The binder covered a surface of the Opitutae acyl-CoA thioester hydrolase made up of helical segments, a β-strand and the neighboring loops. It was a nanobody (VHH) of 120 residues, and each variant was compared with the working design, the best one up to that point. All structures were modeled, and every effect on binding is a prediction rather than a measurement.

Target sequence: MLSASVDIRVRYEETDKMGVVYHSNYFIWFEVARVALLDELGCPYSELEKDGFFLPVLKCEASFKLPAVFDDRLKITVRIEKLPVARIEASYVVKRGDILLATGSTQHAFVSVEGRVVRPPDSFLEIAKQYFSD

Starting binder sequence: QVQLVESGGGMVQPGGSLRLSCAASGFPFKFSLMSWVRRAPGKGPEWVSDIIALSGETYYADSVKGRFTISRDNAKNTLYLQMNSLKPEDTALYYCVKHGVRGGKPVRSWGQGTQVTVSS

In silico complex, binder last:
């Protein structure tokens, strides 16, 4: 299994006038967590892009349990439980301390600059395999 | 230099329709998560709708679901919002928003907005 966590401090621009976070911000926080996961793997997203590999969101879902508000200190955890060969399926948990605020999932594939689905780079797949049981 | 220019706002009677456009440049539009956000007079920003990059999956606030349709034309770098069955409570300044991550943090770019006024 692949996993990473990031800390987010909610900013004013992420909230309405009542200080409540817009739902769209959760998808951006999910992206922050994915970028951090790739950094921890030694396959930074910036290096993948230089090599012509992109990871757009193909599908996403979120479930909102409790609101996040301005200045909340949140932990976003991303998990990839299946070896990411054809598709990358990631799940997310958003917590304030021990309190669950939201969950989510995204699906990705590696695409070329032309937008065609491609196989993952060998360097990525070789590293990722180390985190999954045969 | 991200540029977002909204248009298509105006005055309309309740039950009417408008189509908003957002011309985008300065970033890879087809790989970007795009949103519409609105700000009513005397109120804070309210999320309206999202559209996912290549999948084209869409999400709506409950207040607009079934009446509004977000879409995109990646060849023209243009985001759209079709607004049907408009109500007075839809009166707001509507913003096109590009989402991204820079230095491990969320970064958002906003247009200047286009005014929608729904009144009898």

## Design 1: S55->N + E57->V

Both substitutions lay in CDR2, whose original contacts were unknown because the starting binder could not be placed reliably. Together they were predicted to strengthen binding greatly and were carried forward. Binder N55 formed a backbone-to-backbone hydrogen bond with target L58 and rested against K59, while binder V57 met target C60. Valine may suit this strand better than a charged glutamate, but neither substitution was tested alone.

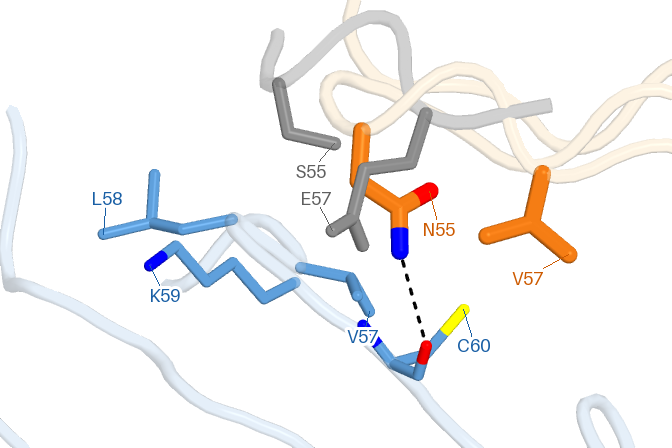
S55->N + E57->V beside target V57, L58, K59 and C60, with old side chains gray, new ones orange and target residues blue. The close-ups each come from a single predicted structure, whose polar contacts are dashed; the description keeps to bonds found in a majority of the models.

## Design 2: G104->P

G104, in CDR3, only grazed target V32. With G104->P, predicted binding weakened sharply. No reliable binding mode emerged, possibly because proline's ring excluded a loop conformation open to glycine.

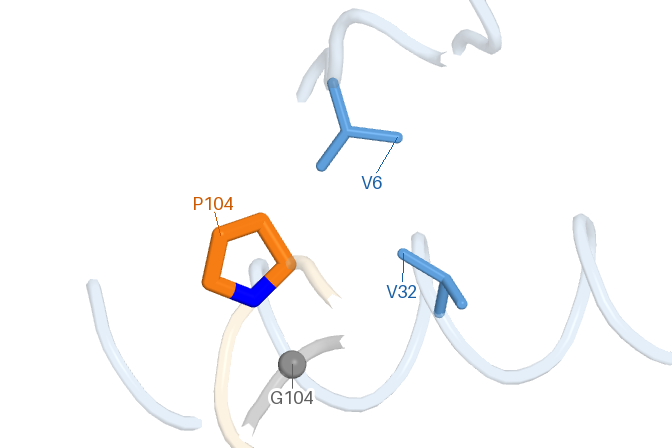
G104->P with target V6 and V32.

## Design 3: L33->Y

L33, in CDR1, made slight contact with target S24, F27 and I28. In the L33->Y variant, predicted recognition about equaled that of the working design, and leucine was retained. Tyrosine sat more fully against target F27 and I28, apparently without net benefit.

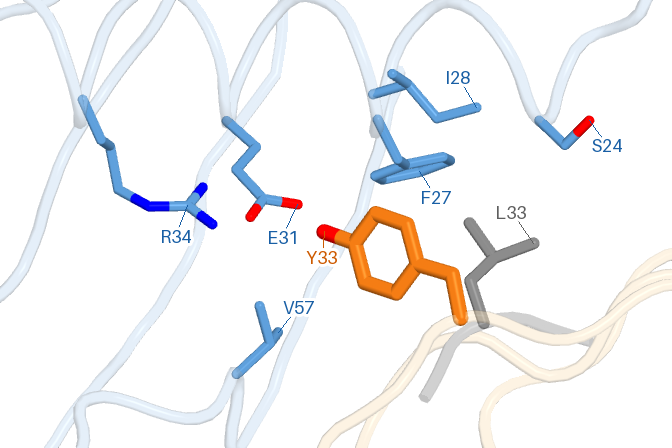
L33->Y with target S24, F27 and I28.

## Design 4: F31->L + N55->D

F31, in CDR1, lay against target P56 and V111, while binder N55 engaged target L58 and K59. With both replaced, binding was expected to be far poorer. The binder's position became uncertain. Loss of the aromatic ring, the new negative charge or both could have been responsible.

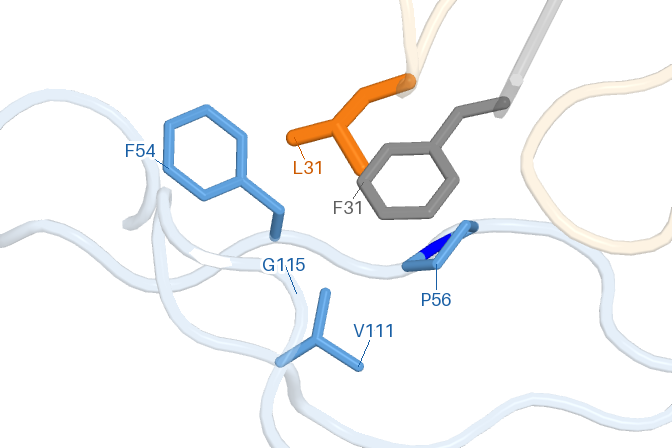
F31->L with target F54, P56, V111 and G115.

## Design 5: P28->I

P28, in CDR1, had no consistent contact with the target. Applied to this binder, P28->I was predicted to be beneficial, and it entered the working design. The isoleucine reached target F54 and V113, probably extending the hydrophobic patch around binder F31.

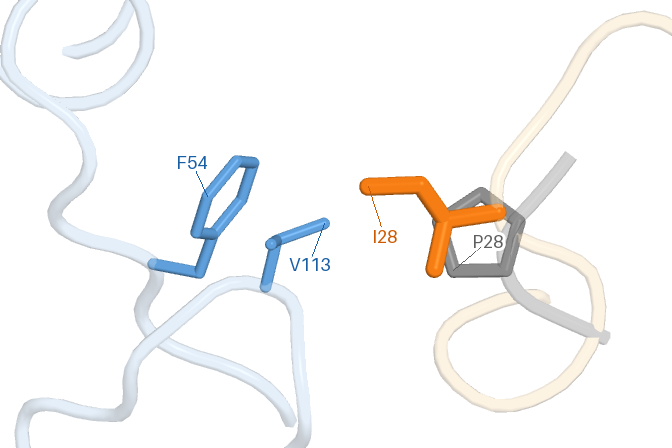
P28->I with target F54 and V113.

## Design 6: F31->N + P106->F

Binder F31 covered target F54, P56 and V111. P106, in CDR3, lay on target I28 and V32 and hydrogen-bonded through its backbone to target R11. With both substitutions, the modeled binder held the target far less firmly. It had no well-defined placement, which could reflect a polar amide on a nonpolar patch, a bulky ring in place of proline, or both.

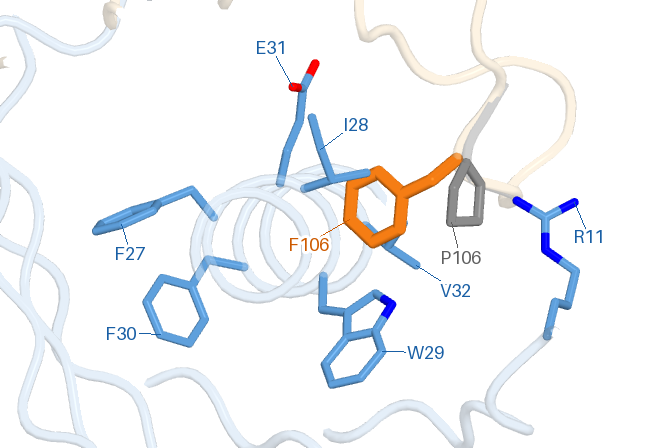
P106->F, overlaid on the earlier design's pose, with target R11, I28 and V32.

## Design 7: Y59->N

Y59, in CDR2, rested against target F27. Y59->N was predicted to weaken binding. Asparagine made no persistent contact, presumably being too short and polar to replace the contact between aromatic rings.

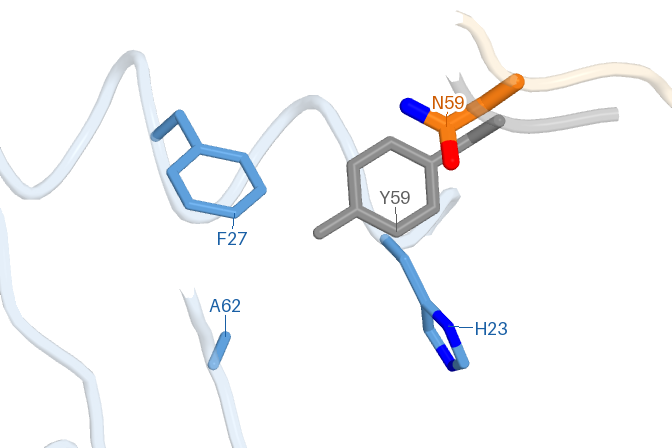
Y59->N with target H23, F27 and A62.

## Design 8: A53->G

A53, in CDR2, sat against target V57. With A53->G, predicted binding improved greatly, and the substitution was kept. Glycine only brushed target V57, but binder K30 gained contact with target E114, and binder F31 with target V113 and G115. Removing the methyl group may have let neighboring CDR1 settle closer to that target loop.

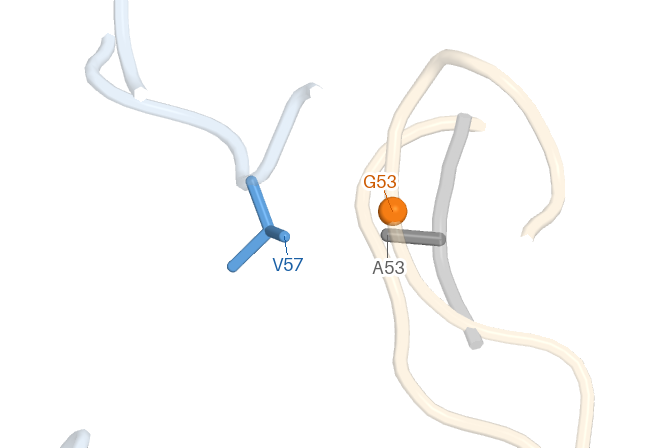
A53->G with target V57.

## Design 9: V101->G + G104->A

In CDR3, V101 contacted target E31 and V32, and G104 skimmed the latter. In the double variant, predicted recognition was far poorer than in the working design. No dependable complex was obtained. Removing valine's nonpolar surface and restricting the backbone at position 104 were both plausible causes.

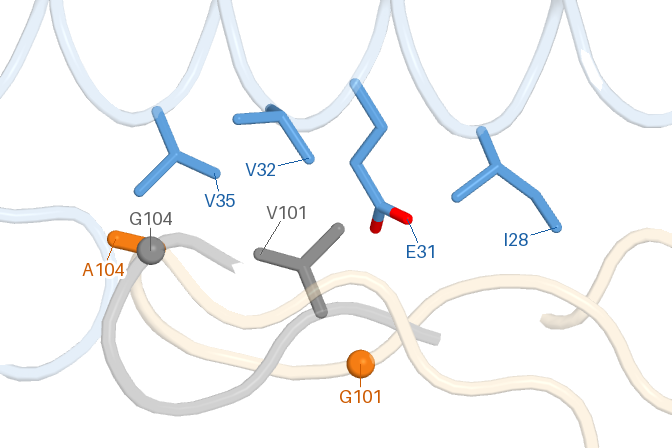
V101->G + G104->A with target I28, E31, V32 and V35.

## Design 10: I52->M

I52, in CDR2, nestled among target F27, V57 and C60. With methionine there, binding was expected to be far poorer. The new residue retained target V57 and C60 but lost F27, and contacts elsewhere with target K17, V113 and E114 also lapsed. Isoleucine's branched shape appeared to help seat the whole binder.

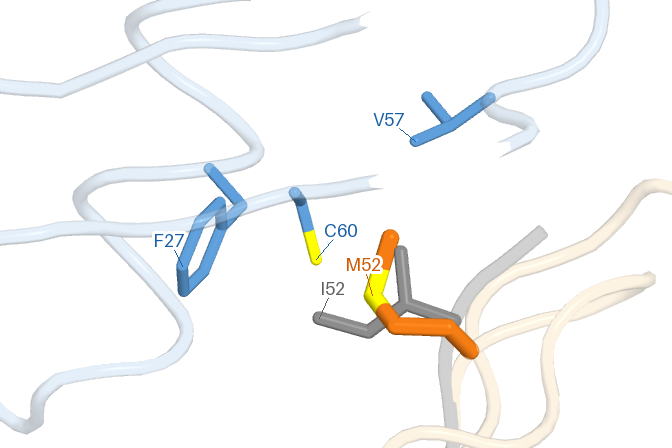
I52->M with target F27, V57 and C60.

## Design 11: L33->I

Binder L33 now lay against target F27 and I28. L33->I was predicted to be roughly neutral and was not adopted. Isoleucine kept only the contact with target I28. Together with the tyrosine result, this suggested a position tolerant of differently shaped hydrophobic side chains.

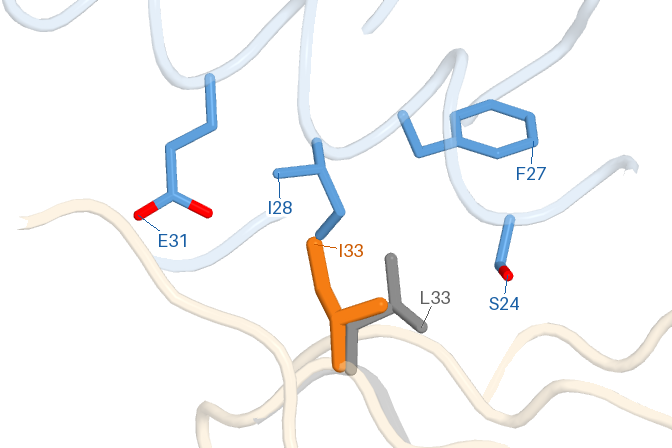
L33->I with target S24, F27, I28 and E31.

## Design 12: F31->E + D50->N

Binder F31 spanned target F54, P56, V111, V113 and G115, and D50, in CDR2, touched target S24. With both substitutions, the binder was predicted to hold the target far less firmly. Its orientation could not be established. A carboxylate would probably suit the nonpolar patch poorly, although the effect of D50->N was not separated.

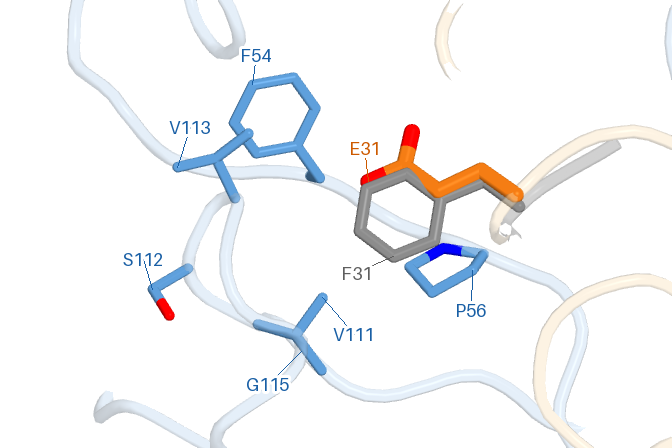
F31->E, overlaid on the earlier design's pose, with target F54, P56, V111, V113 and G115.

## Design 13: I52->T

Binder I52 bridged target F27 on the helix and target V57 and C60. I52->T was predicted to weaken binding greatly. Threonine scarcely reached target C60, and other losses included the backbone hydrogen bond from binder L54 to target V57. Branching alone therefore seemed insufficient without isoleucine's size and nonpolar character.

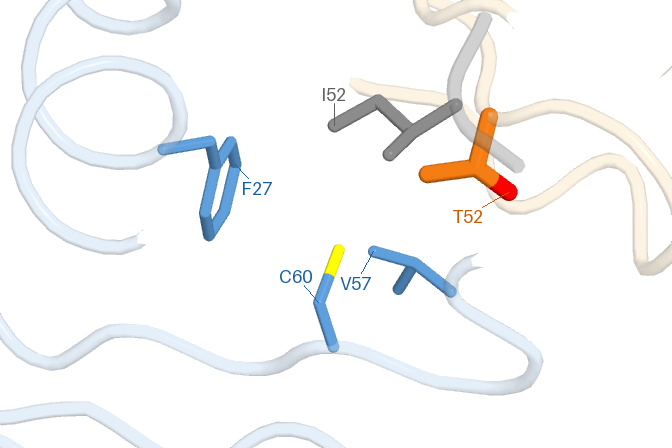
I52->T with target F27, V57 and C60.

## Design 14: L33->I + L54->Q

Binder L33 contacted target F27 and I28. L54, in CDR2, lay on target P56 and L58 and shared a backbone hydrogen bond with target V57. With both changed, predicted binding weakened sharply. Binder I33 kept leucine's contacts, whereas Q54 kept only the hydrogen bond, and binder K30, I52 and Y59 lost interactions. Because L33->I alone had been about neutral, the polar glutamine was the likelier cause.

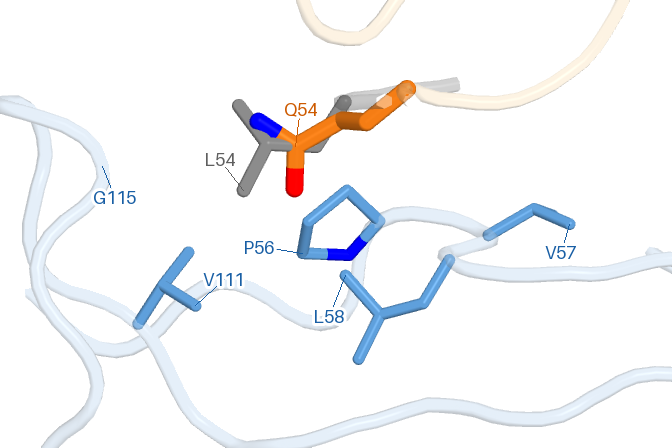
L54->Q with target P56, V57 and L58.

## Design 15: R108->Y

R108, in CDR3, formed salt bridges with target E13 and E14 and a hydrogen bond with N25, while lying near the positive target R11. In the R108->Y variant, predicted recognition was poorer than in the working design. Tyrosine touched both glutamates and hydrogen-bonded to target E14 and N25. The lost salt bridges probably outweighed any relief from charge repulsion.

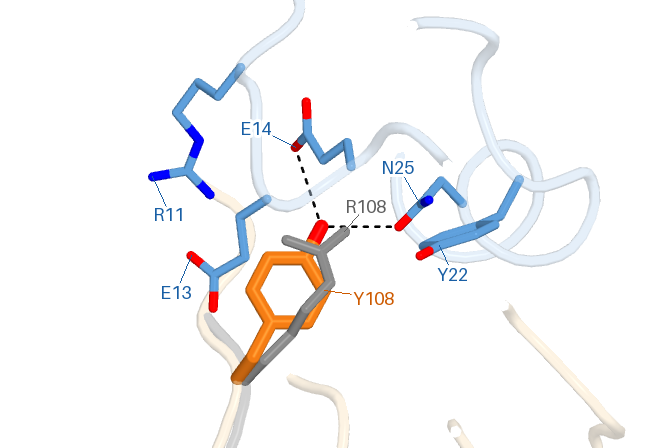
R108->Y with target R11, E13, E14 and N25.

## Design 16: G104->T

Binder G104 was in marginal contact with target V32. With threonine in its place, binding was expected to be far poorer. The new contact with target A36 did not explain this result. As with proline and alanine, the loop may have needed glycine's small size or backbone freedom.

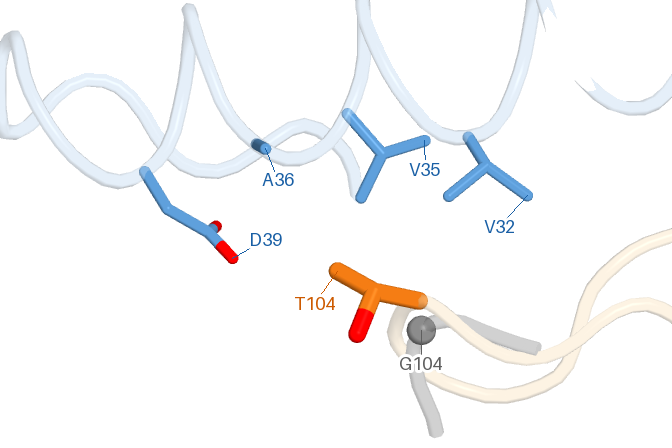
G104->T with target V32, V35, A36 and D39.

## Design 17: Y59->N + R108->S

Binder Y59 lay against target F27 and C60 and hydrogen-bonded to the C60 backbone, while binder R108 engaged target E13, E14 and N25. The paired substitutions were predicted to be detrimental. Asparagine hardly reached target F27, serine had no stable partner, and several CDR1 contacts disappeared. Both shorter side chains may have contributed.

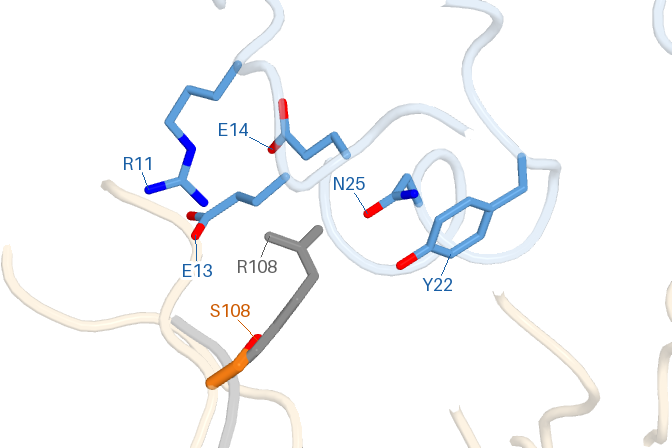
R108->S with target R11, E13, E14 and N25.

## Design 18: L54->F

Binder L54 rested on target P56 and L58, with its backbone bonded to target V57. With L54->F, the modeled binder held the target less firmly. Phenylalanine preserved these interactions and reached target G115, but binder F31 lost target V113 and G115, and binder K30 no longer lay against target E114. The larger ring may have crowded CDR1 away from that loop.

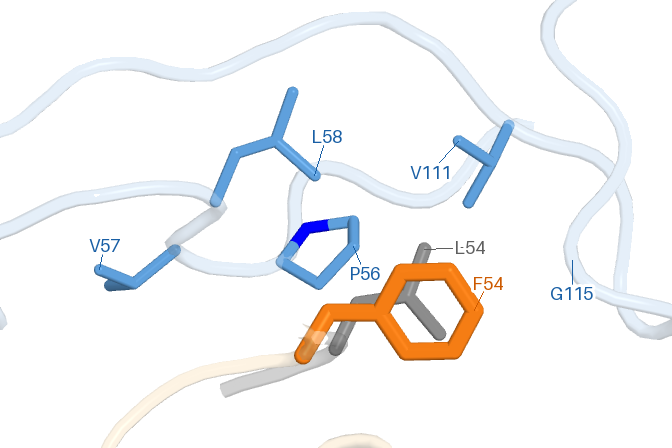
L54->F with target P56, V57, L58 and G115.

## Final design and target preferences

The best design overall was design 8, which carried P28->I + A53->G + S55->N + E57->V. It was predicted to bind far better than the starting binder, and its interface was modeled with confidence.

Final binder sequence: QVQLVESGGGMVQPGGSLRLSCAASGFIFKFSLMSWVRRAPGKGPEWVSDIIGLNGVTYYADSVKGRFTISRDNAKNTLYLQMNSLKPEDTALYYCVKHGVRGGKPVRSWGQGTQVTVSS

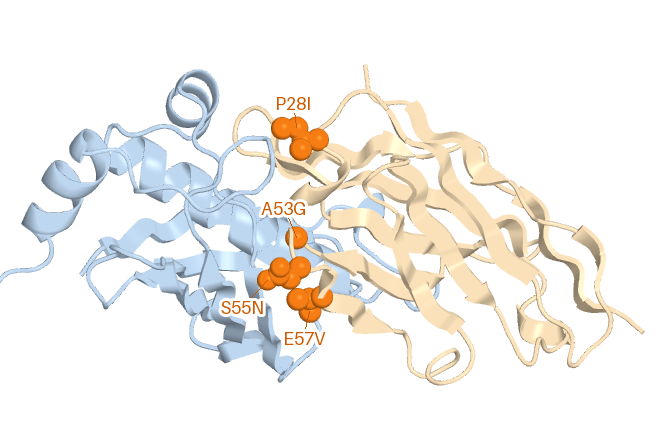
The final complex, with the target pale blue, the binder pale orange and side chains differing from the start shown as orange spheres.

The predictions favored closely fitted hydrophobic side chains: binder I28 and F31 on the patch around target F54, binder I52 among target F27, V57 and C60, and binder L54 on target P56 and L58. Binder L54, N55 and Y59 hydrogen-bonded to the target backbone, with Y59 also covering target F27 and binder V57 meeting target C60. In CDR3, V101 and P106 covered the helix around target V32, and a positive R108 suited target E13 and E14. Framework P45, E46 and W47 added contacts around target K17, Y22 and H23.

Glycine was preferred at binder positions 53 and 104, whereas position 33 accepted leucine, isoleucine or tyrosine. The predictions argued against reshaping binder I52, making L54 polar or bulkier, shortening Y59, or removing the charge of R108. Replacing F31 also appeared unfavorable, although it was only ever changed alongside another residue.